Antibody side chains against a helical WXG100 surface

The surface this antibody covers is helical, with leucine, phenylalanine, methionine and isoleucine lying among glutamines and acidic side chains. It belongs to a WXG100 family type VII secretion target from Segatella copri, and the sequence may represent a single domain. All structures and binding effects here, however plausible, are computed predictions rather than measurements.

Target sequence: MANDSSMLNIDMVEQFGKNIANVSAQTLEIFSRLGQQLQTVNSVWNDDNYDNFQDNFEHNIMKKIQEVSAEMELFSDYIKKQCEIQRMYKANKYR

Starting antibody Fv: VH: QVQLVQSGAEVKKPGASVKVSCKASGYTDLFAIMNWVRQATGQGLEWMGGMLPHAGTTGYAQKFQGRVTMTTNTAISTAYMELSSLRSEDTAVYYCVRISVFYSSSSGGNASVPWGQGTLVTVSS VL: QSVLTQPPSASGTPGQRVTISCSGSSSNIGSKDVSWYQQLPGTAPKLLIYSNKKRPSGVPDRFSGSKSGTSASLAIGGLQSEDEADYYCAAWDPSSLYLYVFGGGTRLTVL

Predicted structure:
Amino acid sequence: MANDSSMLNIDMVEQFGKNIANVSAQTLEIFSRLGQQLQTVNSVWNDDNYDNFQDNFEHNIMKKIQEVSAEMELFSDYIKKQCEIQRMYKANKYR
Amino acid sequence: QVQLVQSGAEVKKPGASVKVSCKASGYTDLFAIMNWVRQATGQGLEWMGGMLPHAGTTGYAQKFQGRVTMTTNTAISTAYMELSSLRSEDTAVYYCVRISVFYSSSSGGNASVPWGQGTLVTVSS
Amino acid sequence: QSVLTQPPSASGTPGQRVTISCSGSSSNIGSKDVSWYQQLPGTAPKLLIYSNKKRPSGVPDRFSGSKSGTSASLAIGGLQSEDEADYYCAAWDPSSLYLYVFGGGTRLTVL
């Protein structure tokens, strides 16, 4: 009866998707605090070399973290949708 | 280009609540904080609070702590500000504004701080 | 009282250079970047200067910003009648990731 399930534990898979979303959220908050600290560095280092450093740091670190976080949200959304589909499939199977 | 479109004007009685929406369109910066700022007629800008939408964390101005709630529905790119226990001095234009803790200016100097068009909330008996 | 202090008004004639000051503390302007916003009558504010001195695309180079210690300044060169607006300085406050402070605003009149 349950031998044809492609997702044996929907709740466990759903929880992993939620964990991905939580890690993404924490990552965004941690790096936002780092961005605030960069402004404090600007208060004691404020020449063209700092401006170049800031631009490179934002481009090479902050932008990449944003891209990683966006991909993690896509994976979380995918898992959520797969869990919804599996629940609907199992509900229809008993009808 | 990011655009912020807010819900329409509201008229409320003292003691009621109001919930203003702010829908973002275009590219979204995940590090941008959605802020709410109000302005009474002839007065300056007053920051009410902010939220990092994809982290779900908030910070409120002390003046509004306990009366304001900020939420988001990231699936439809919409932020909400709810202000309860309204008083006549809450009559103002309410703006949403996305303010980043850093600017992505390194990619071409194209920093952007989009503001919504404003929502007039009138509190009168 | 606003946390950031601005003169309530300023004026100039077309072609002049006008400076608007913004005074804060070591905890805001002294340690965080300053932004400037322009608000034309009946409209929402818009970003004029970010990161103390940088201009977003589309802002004329006659607008410039600077910061020294706990004070910031907006300068408008070649003043034009369309510059008649309210101007606000703003900065993050270090006590919270989300805390943002505005100046009281300066109403610029072009005579």
């Amino acid at each position: 009866m349950a031998n044809d399930s492609s997702m044996l534990n929907i709740d466990m898979v759903e929880q992993f998707g939620k964990n991905i979303a939580n890690v993404s959220a924490q990552t965004l908050e941690i790096f936002s605090r780092l961005g605030q600290q960069l402004q404090t560095v600007n208060s004691v280092w404020n020449d063209d070399n700092y401006d170049n450093f800031q631009d490179n740091f934002e481009h090479n670190i902050m932008k990449k973290i944003q891209e990683v976080s966006a991909e993690m949200e896509l994976f979380s959304d995918y898992i959520k949708k797969q869990c919804e589909i599996q629940r609907m499939y199992k509900a229809n199977k008993y009808r | 280009q990011v655009q912020l479109v807010q819900s329409g004007a509201e008229v409320k009685k003292p003691g009621a609540s109001v919930k203003v929406s702010c829908k973002a369109s275009g590219y979204t910066d995940l590090f941008a904080i959605m802020n709410w700022v109000r302005q009474a007629t002839g007065q300056g800008l007053e920051w009410m609070g902010g939220m990092l939408p994809h982290a779900g964390t908030t910070g409120y101005a002390q003046k509004f702590q306990g009366r304001v709630t900020m939420t988001t529905n990231t699936a439809i790119s919409t932020a909400y500000m709810e202000l309860s226990s309204l008083r006549s001095e809450d009559t103002a234009v309410y703006y949403c504004v996305r303010i980043s803790v850093f600017y992505s200016s390194s990619s071409g100097g194209n920093a952007s701080v989009p503001w919504g068009q404003g929502t007039l909330v009138t509190v009168s008996s | 009282q606003s946390v950031l202090t601005q003169p309530p008004s300023a004026s100039g004639t077309p072609g002049q250079r006008v400076t608007i000051s913004c005074s804060g503390s070591s905890s805001n302007i002294g340690s965080k970047d300053v932004s400037w916003y322009q608000q034309l009558p009946g409209t929402a504010p818009k970003l004029l200067i970010y990161s103390n001195k940088k201009r977003p695309s589309g802002v004329p180079d006659r607008f410039s910003g600077s910061k020294s210690g706990t004070s910031a300044s907006l300068a408008i060169g070649g003043l034009q009648s369309e510059d008649e607006a309210d101007y606000y300085c703003a900065a993050w406050d270090p006590s919270s990731l989300y805390l943002y402070v505005f100046g009281g605003g300066t109403r610029l009149t072009v005579l």

HC and LC mark the antibody's heavy and light chains, and residues with neither label belong to the target. Numbering is sequential along each chain and follows no antibody scheme.

What happens with F to L at position 102 and S to P at position 104, both in the third HC loop?

Prediction: Binding is predicted to strengthen. HC F102 rests on target E58 and M62, and leucine keeps both while also reaching G35, L38 and Q54. HC S104 has no lasting contact, and proline only grazes Q54 and D55. The backbones of HC Y103 and HC S105 gain hydrogen bonds to Q54 and D55 respectively, though HC L30 leaves A70. A smaller nonpolar side chain and a stiffer loop may settle better together. Both replacements enter the best design so far.

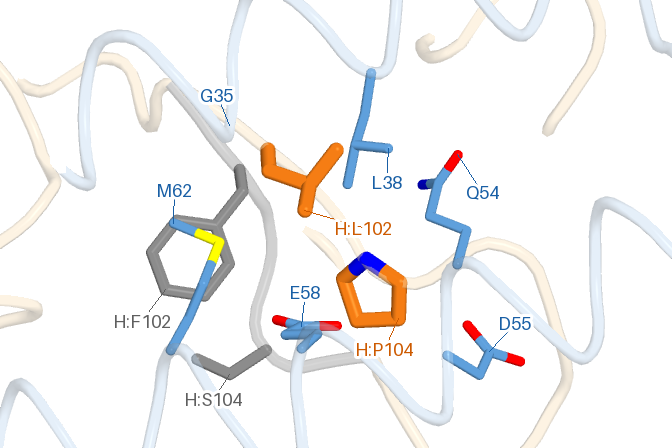
HC F to L at position 102 and S to P at position 104, with old side chains gray, new ones orange, and target G35, L38, Q54, D55, E58 and M62 blue. These views use one predicted model apiece and draw its polar contacts as dashes; the text goes by what most predictions agree on, which may be fewer bonds.

How does that design respond to HC A to P at position 55 with HC S to L at position 106?

Prediction: Predicted binding is much weaker, and the pair is dropped. HC A55 sits against target A25, while HC S106 hydrogen bonds to D55 through both backbone and side chain. The variant cannot be placed reliably, so its contacts are unknown. Losing the hydroxyl beside an aspartate could be costly, as could constraining the second HC loop with proline.

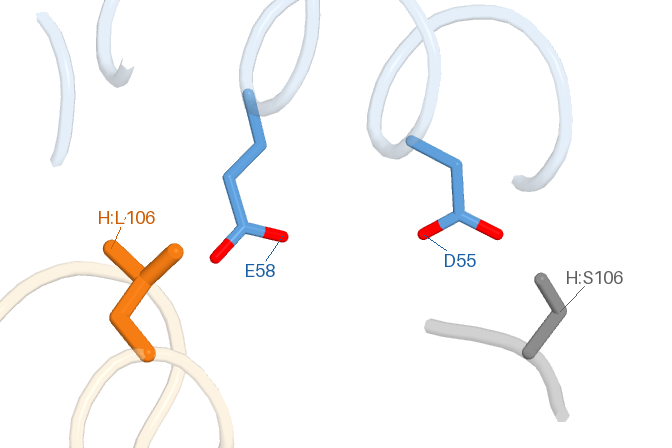
HC S to L at position 106, overlaid on the earlier pose beside target D55 and E58.

What about L to Y at position 52, alone, in the second HC loop?

Prediction: This replacement is predicted to weaken binding greatly. HC L52 lies against target E29, and with tyrosine no dependable arrangement of the complex emerges. The site may suit a compact aliphatic side chain more than a long, rigid ring. Leucine stays.

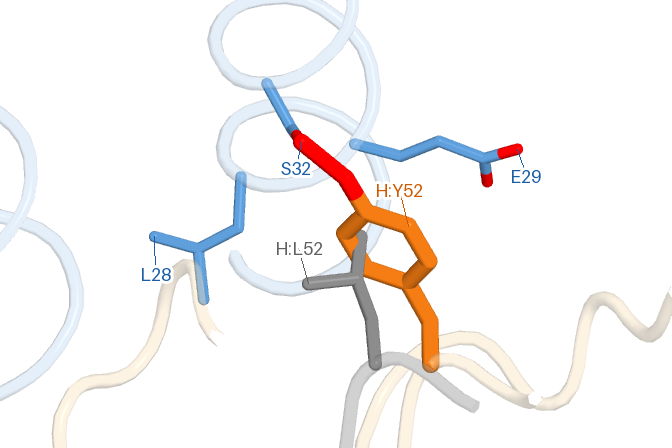
HC L to Y at position 52, with target L28, E29 and S32.

What follows from S to T at HC position 106 together with L to P at LC position 97?

Prediction: Predicted binding is about the same, and neither is kept. HC T106 merely brushes target D55, where serine makes hydrogen bonds. LC P97 gives up leucine's contacts with S32, R33 and Q36, including a backbone hydrogen bond. HC V101 trades S32 for G35, and HC T57 and LC W92 also lose packing. The contacts do not explain why so much loss costs so little.

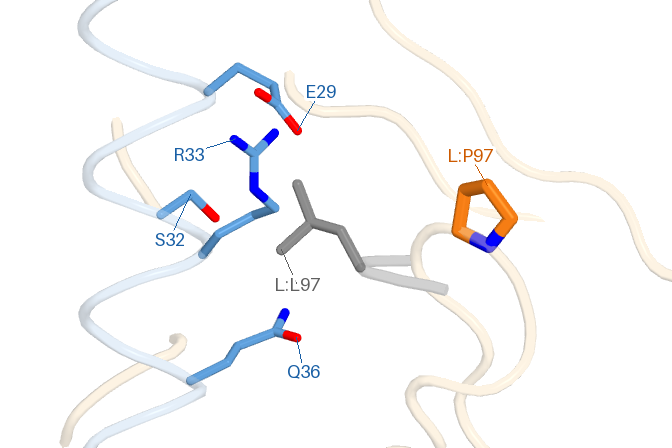
LC L to P at position 97, with target E29, S32, R33 and Q36.

Suppose the trial is L to D at HC position 102. What then?

Prediction: Much weaker binding is predicted, so leucine remains. HC L102 touches target G35, L38, Q54, E58 and M62, whereas the aspartate variant has no trustworthy placement. Aspartate would probably bury a negative charge among nonpolar groups and next to acidic E58.

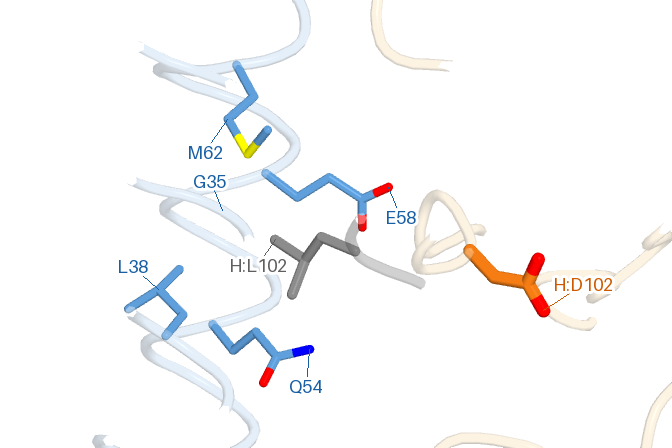
HC L to D at position 102, overlaid on the earlier pose among target G35, L38, Q54, E58 and M62.

What do F to W at position 31 and S to N at position 105 do in the HC?

Prediction: They are predicted to weaken binding sharply and are discarded. HC W31 retains phenylalanine's contacts with target L28, F31, S32, M62, I65 and Q66, adding a hydrogen bond to the M62 backbone. HC N105 loses serine's hold on D51, Q54 and D55, and HC L102 slips off L38. Those losses may be responsible, but strain from the larger ring cannot be excluded.

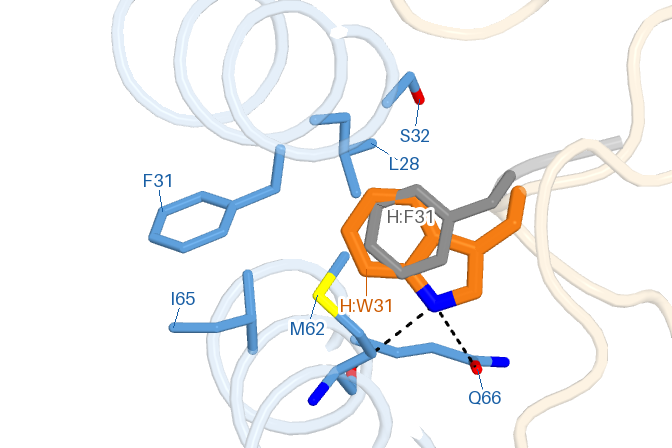
HC F to W at position 31, with target L28, F31, S32, M62, I65 and Q66.

Next door in the first HC loop, how does L to Y at position 30 fare?

Prediction: Predicted binding is stronger. Like leucine, HC Y30 lies on target L28 and Q66 and hydrogen bonds to Q66 through its backbone, but it also reaches A70. HC A55 picks up L28, and LC L97 picks up E29. The broader ring plausibly covers this stretch of helix more fully. Tyrosine joins the best design so far.

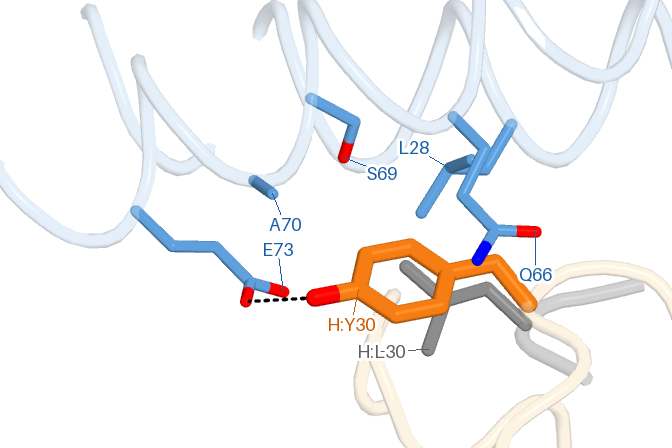
HC L to Y at position 30, with target L28, Q66, S69, A70 and E73.

What is the effect of Y to P at HC position 103?

Prediction: Predicted binding is essentially unchanged, and tyrosine stays. The backbone hydrogen bond from HC Y103 to target Q54 gives way to proline packing against L38 and Q54, while LC L97 loses its packing on Q36. Gains and losses may roughly cancel.

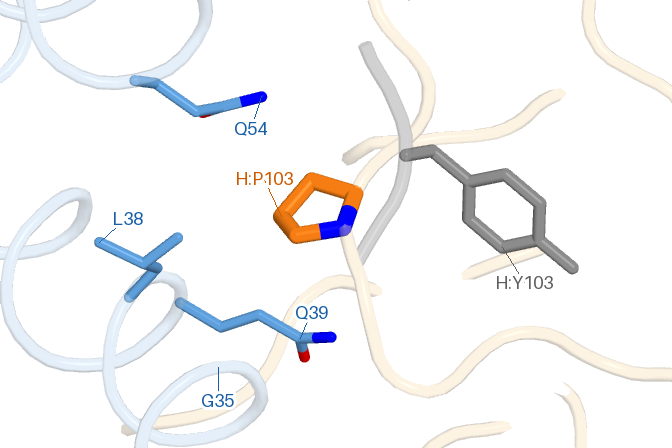
HC Y to P at position 103, with target G35, L38, Q39 and Q54.

What if charges arrive through L to D at HC position 52 and L to K at LC position 97?

Prediction: Binding is predicted to be far weaker, and both leucines remain. HC L52 touches target E29, while LC L97 spans E29, S32, R33 and Q36. The variant's position on the target is uncertain. Aspartate could repel E29 and lysine could repel R33, but this trial cannot separate their effects.

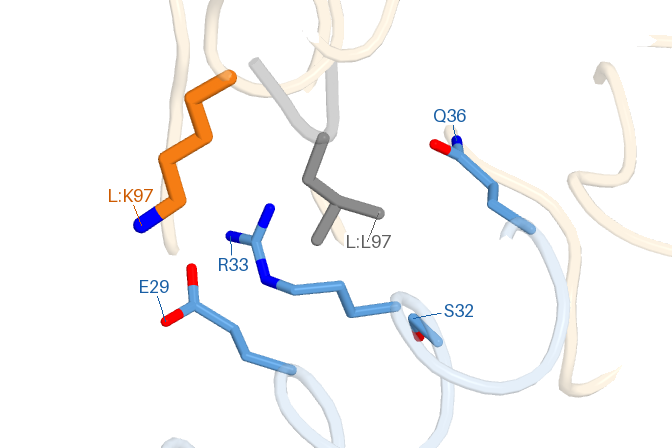
LC L to K at position 97, overlaid on the earlier pose beside target E29, S32, R33 and Q36.

How about L to R at position 52 with L to V at position 102, both in the HC?

Prediction: The pair is predicted to weaken binding greatly and is set aside. HC L52 meets target E29, and HC L102 meets L38, Q54, E58 and M62, but no reliable model shows what replaces those contacts. Valine may be too short to span its site, and arginine may fit poorly despite a charge complementary to E29.

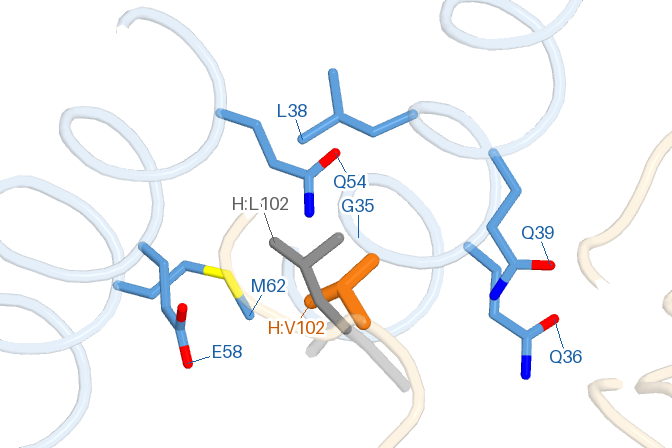
HC L to V at position 102, overlaid on the earlier pose near target L38, Q54, E58 and M62.

In the third LC loop, what comes of S to R at position 96?

Prediction: Weaker binding is predicted, so serine stays. LC S96 only skims target Q36, and arginine finds no steady partner. LC W92 loses Q36, HC A55 loses L28, and HC L52 shifts from E29 to L28, although LC D33 gains a hydrogen bond to N42. The long, charged side chain may disturb the fit indirectly.

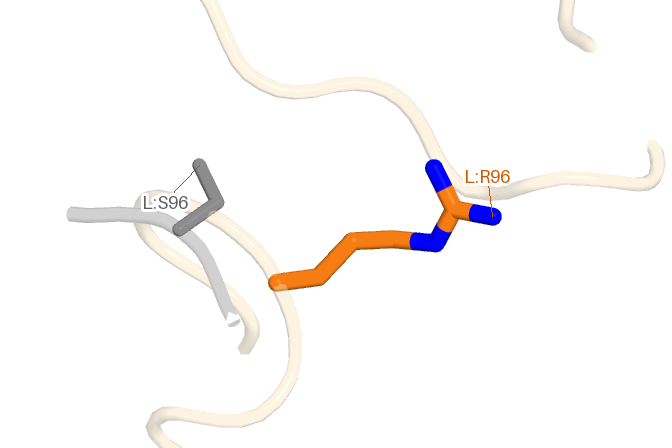
LC S to R at position 96, with no target residue near enough to draw.

Where do P to N at HC position 104 and Y to H at LC position 98 lead?

Prediction: Predicted binding is far weaker, and neither is adopted. HC P104 lightly touches target Q54, D55 and E58, while LC Y98 hydrogen bonds to E29. The new contacts are too uncertain to read. Asparagine might loosen a loop that proline shapes, and the shorter histidine might fail to reach E29.

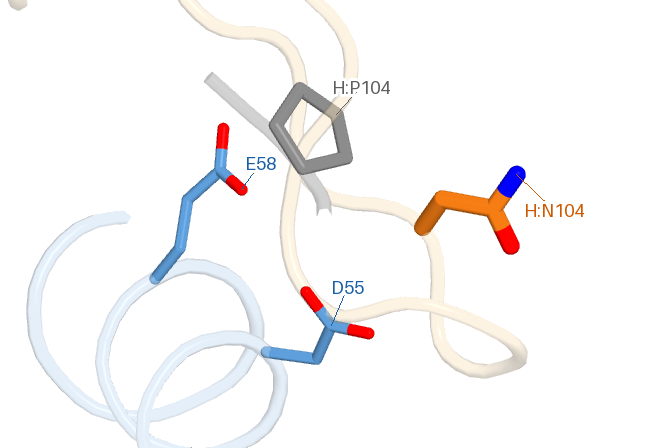
HC P to N at position 104, overlaid on the earlier pose beside target D55 and E58.

What should we expect from S to P at HC position 100 with D to N at LC position 33?

Prediction: Together they are predicted to strengthen binding. HC position 100 has no steady target contact before or after, so any effect of proline is probably on loop shape. Both LC side chains lie against target Q39, but LC D33 hydrogen bonds through its own backbone, whereas LC N33 bonds to the backbone of Q39. An amide can donate a hydrogen bond that a carboxylate cannot. HC L102 also gains Q39, while HC S106 and LC K32 lose hydrogen bonds to D55 and Q36 respectively. Both replacements enter the best design so far, their separate shares unknown.

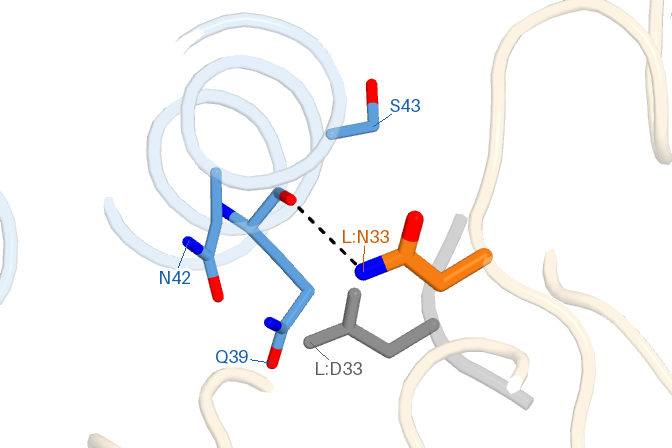
LC D to N at position 33, with target Q39, N42 and S43.

What happens when the HC takes P to T at position 104 and S to M at position 105?

Prediction: Predicted binding weakens, and the pair is left behind. HC T104 hydrogen bonds to target E58, where proline only grazes Q54. HC M105 lies on E58, M62 and K63, abandoning serine's contact with D51 and hydrogen bond to D55. HC Y103 also loses its backbone bond to Q54. The new contacts apparently do not make up for the loop's former polar attachments.

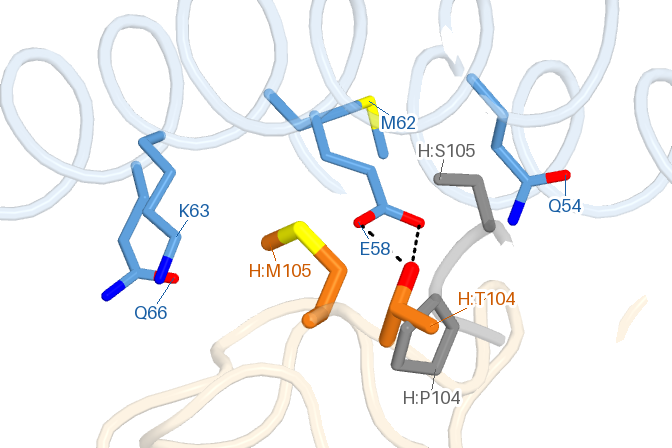
HC P to T at position 104 and S to M at position 105, with the old binder overlaid on the new pose near target Q54, E58, M62, K63 and Q66.

And what of H to M at HC position 54?

Prediction: Little change in binding is predicted, and histidine stays. Either side chain makes only glancing contact with target L28 and E73, suggesting that this position contributes little in the current design.

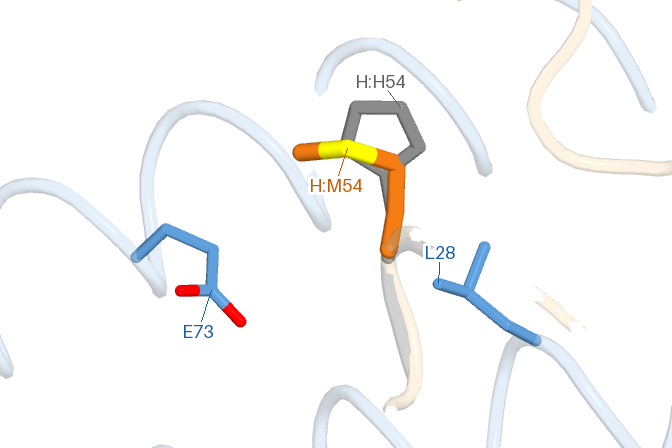
HC H to M at position 54, with target L28 and E73.

How does HC L to R at position 52 behave alongside HC S to P at position 106?

Prediction: Binding is predicted to weaken greatly, so neither is retained. HC R52 keeps leucine's packing on target E29 and adds a salt bridge to it and a hydrogen bond to S32, but approaches positively charged R33. HC T57 loses E29, HC A55 loses L28, and HC P106 lacks serine's faint contact with D51. Repulsion and displaced neighbors may outweigh the salt bridge, though proline could also contribute.

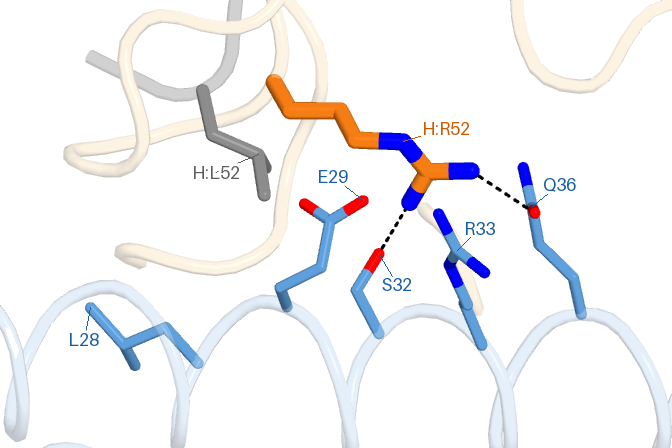
HC L to R at position 52, with target L28, E29, S32, R33 and Q36.

What results from L to W at position 52 and S to H at position 107 in the HC?

Prediction: Predicted binding is much weaker, and both are dropped. HC W52 extends beyond target E29 to L28 and S32, and HC H54 gains L28, yet HC A55 loses A25 and L28 and HC T57 stops packing on E29. HC H107 forfeits serine's hydrogen bond to D55. Crowding by tryptophan, the missing bond, or both could account for it.

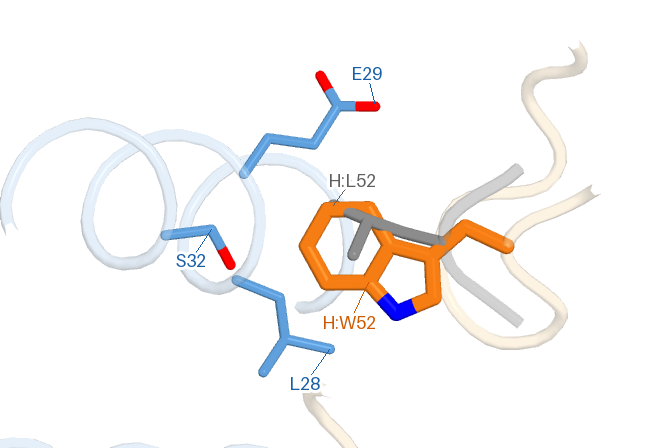
HC L to W at position 52, with target L28, E29 and S32.

The best design overall carries HC Y30, HC P100, HC L102, HC P104 and LC N33. Its predicted binding is much stronger than that of the starting antibody, and its interface is modelled with confidence.

Final sequence: VH: QVQLVQSGAEVKKPGASVKVSCKASGYTDYFAIMNWVRQATGQGLEWMGGMLPHAGTTGYAQKFQGRVTMTTNTAISTAYMELSSLRSEDTAVYYCVRIPVLYPSSSGGNASVPWGQGTLVTVSS VL: QSVLTQPPSASGTPGQRVTISCSGSSSNIGSKNVSWYQQLPGTAPKLLIYSNKKRPSGVPDRFSGSKSGTSASLAIGGLQSEDEADYYCAAWDPSSLYLYVFGGGTRLTVL

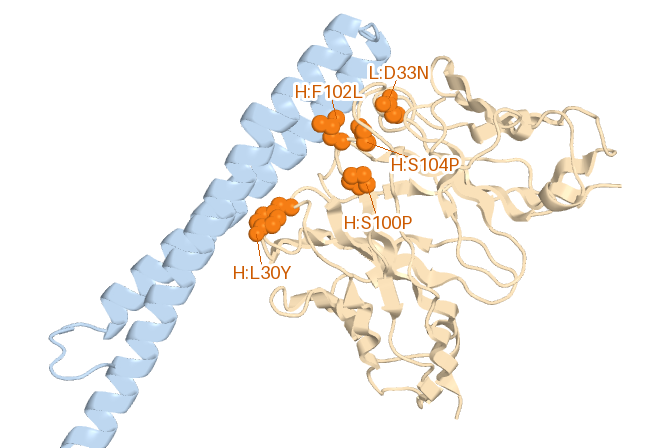
The whole final complex, with the target pale blue, the binder pale orange and side chains that differ from the start as orange spheres.

What, then, does this target want from a binder? The predictions favor aromatic side chains on the patch around target L28, with HC Y30 reaching Q66, S69 and A70, and HC F31 covering target F31, M62 and I65. They favor leucine at HC position 102, against G35 and L38, in a loop with prolines at HC positions 100 and 104, although each of these arrives as part of a pair. Leucine is also preferred at HC position 52: every trial placing an aromatic or charged residue there gives much weaker predicted binding, though only tyrosine is tested alone.

Around this core, the favored design offers neutral hydrogen bonding groups: HC S105 and HC S107 to target D55, HC T57 and LC Y98 to E29, and LC N33 and LC S51 to Q39. The predictions argue against aspartate at HC position 102 and arginine at LC position 96, and more tentatively against larger side chains at HC positions 105 and 107. They also caution against any replacement that gains contacts of its own while its neighbors lose their grip on the target.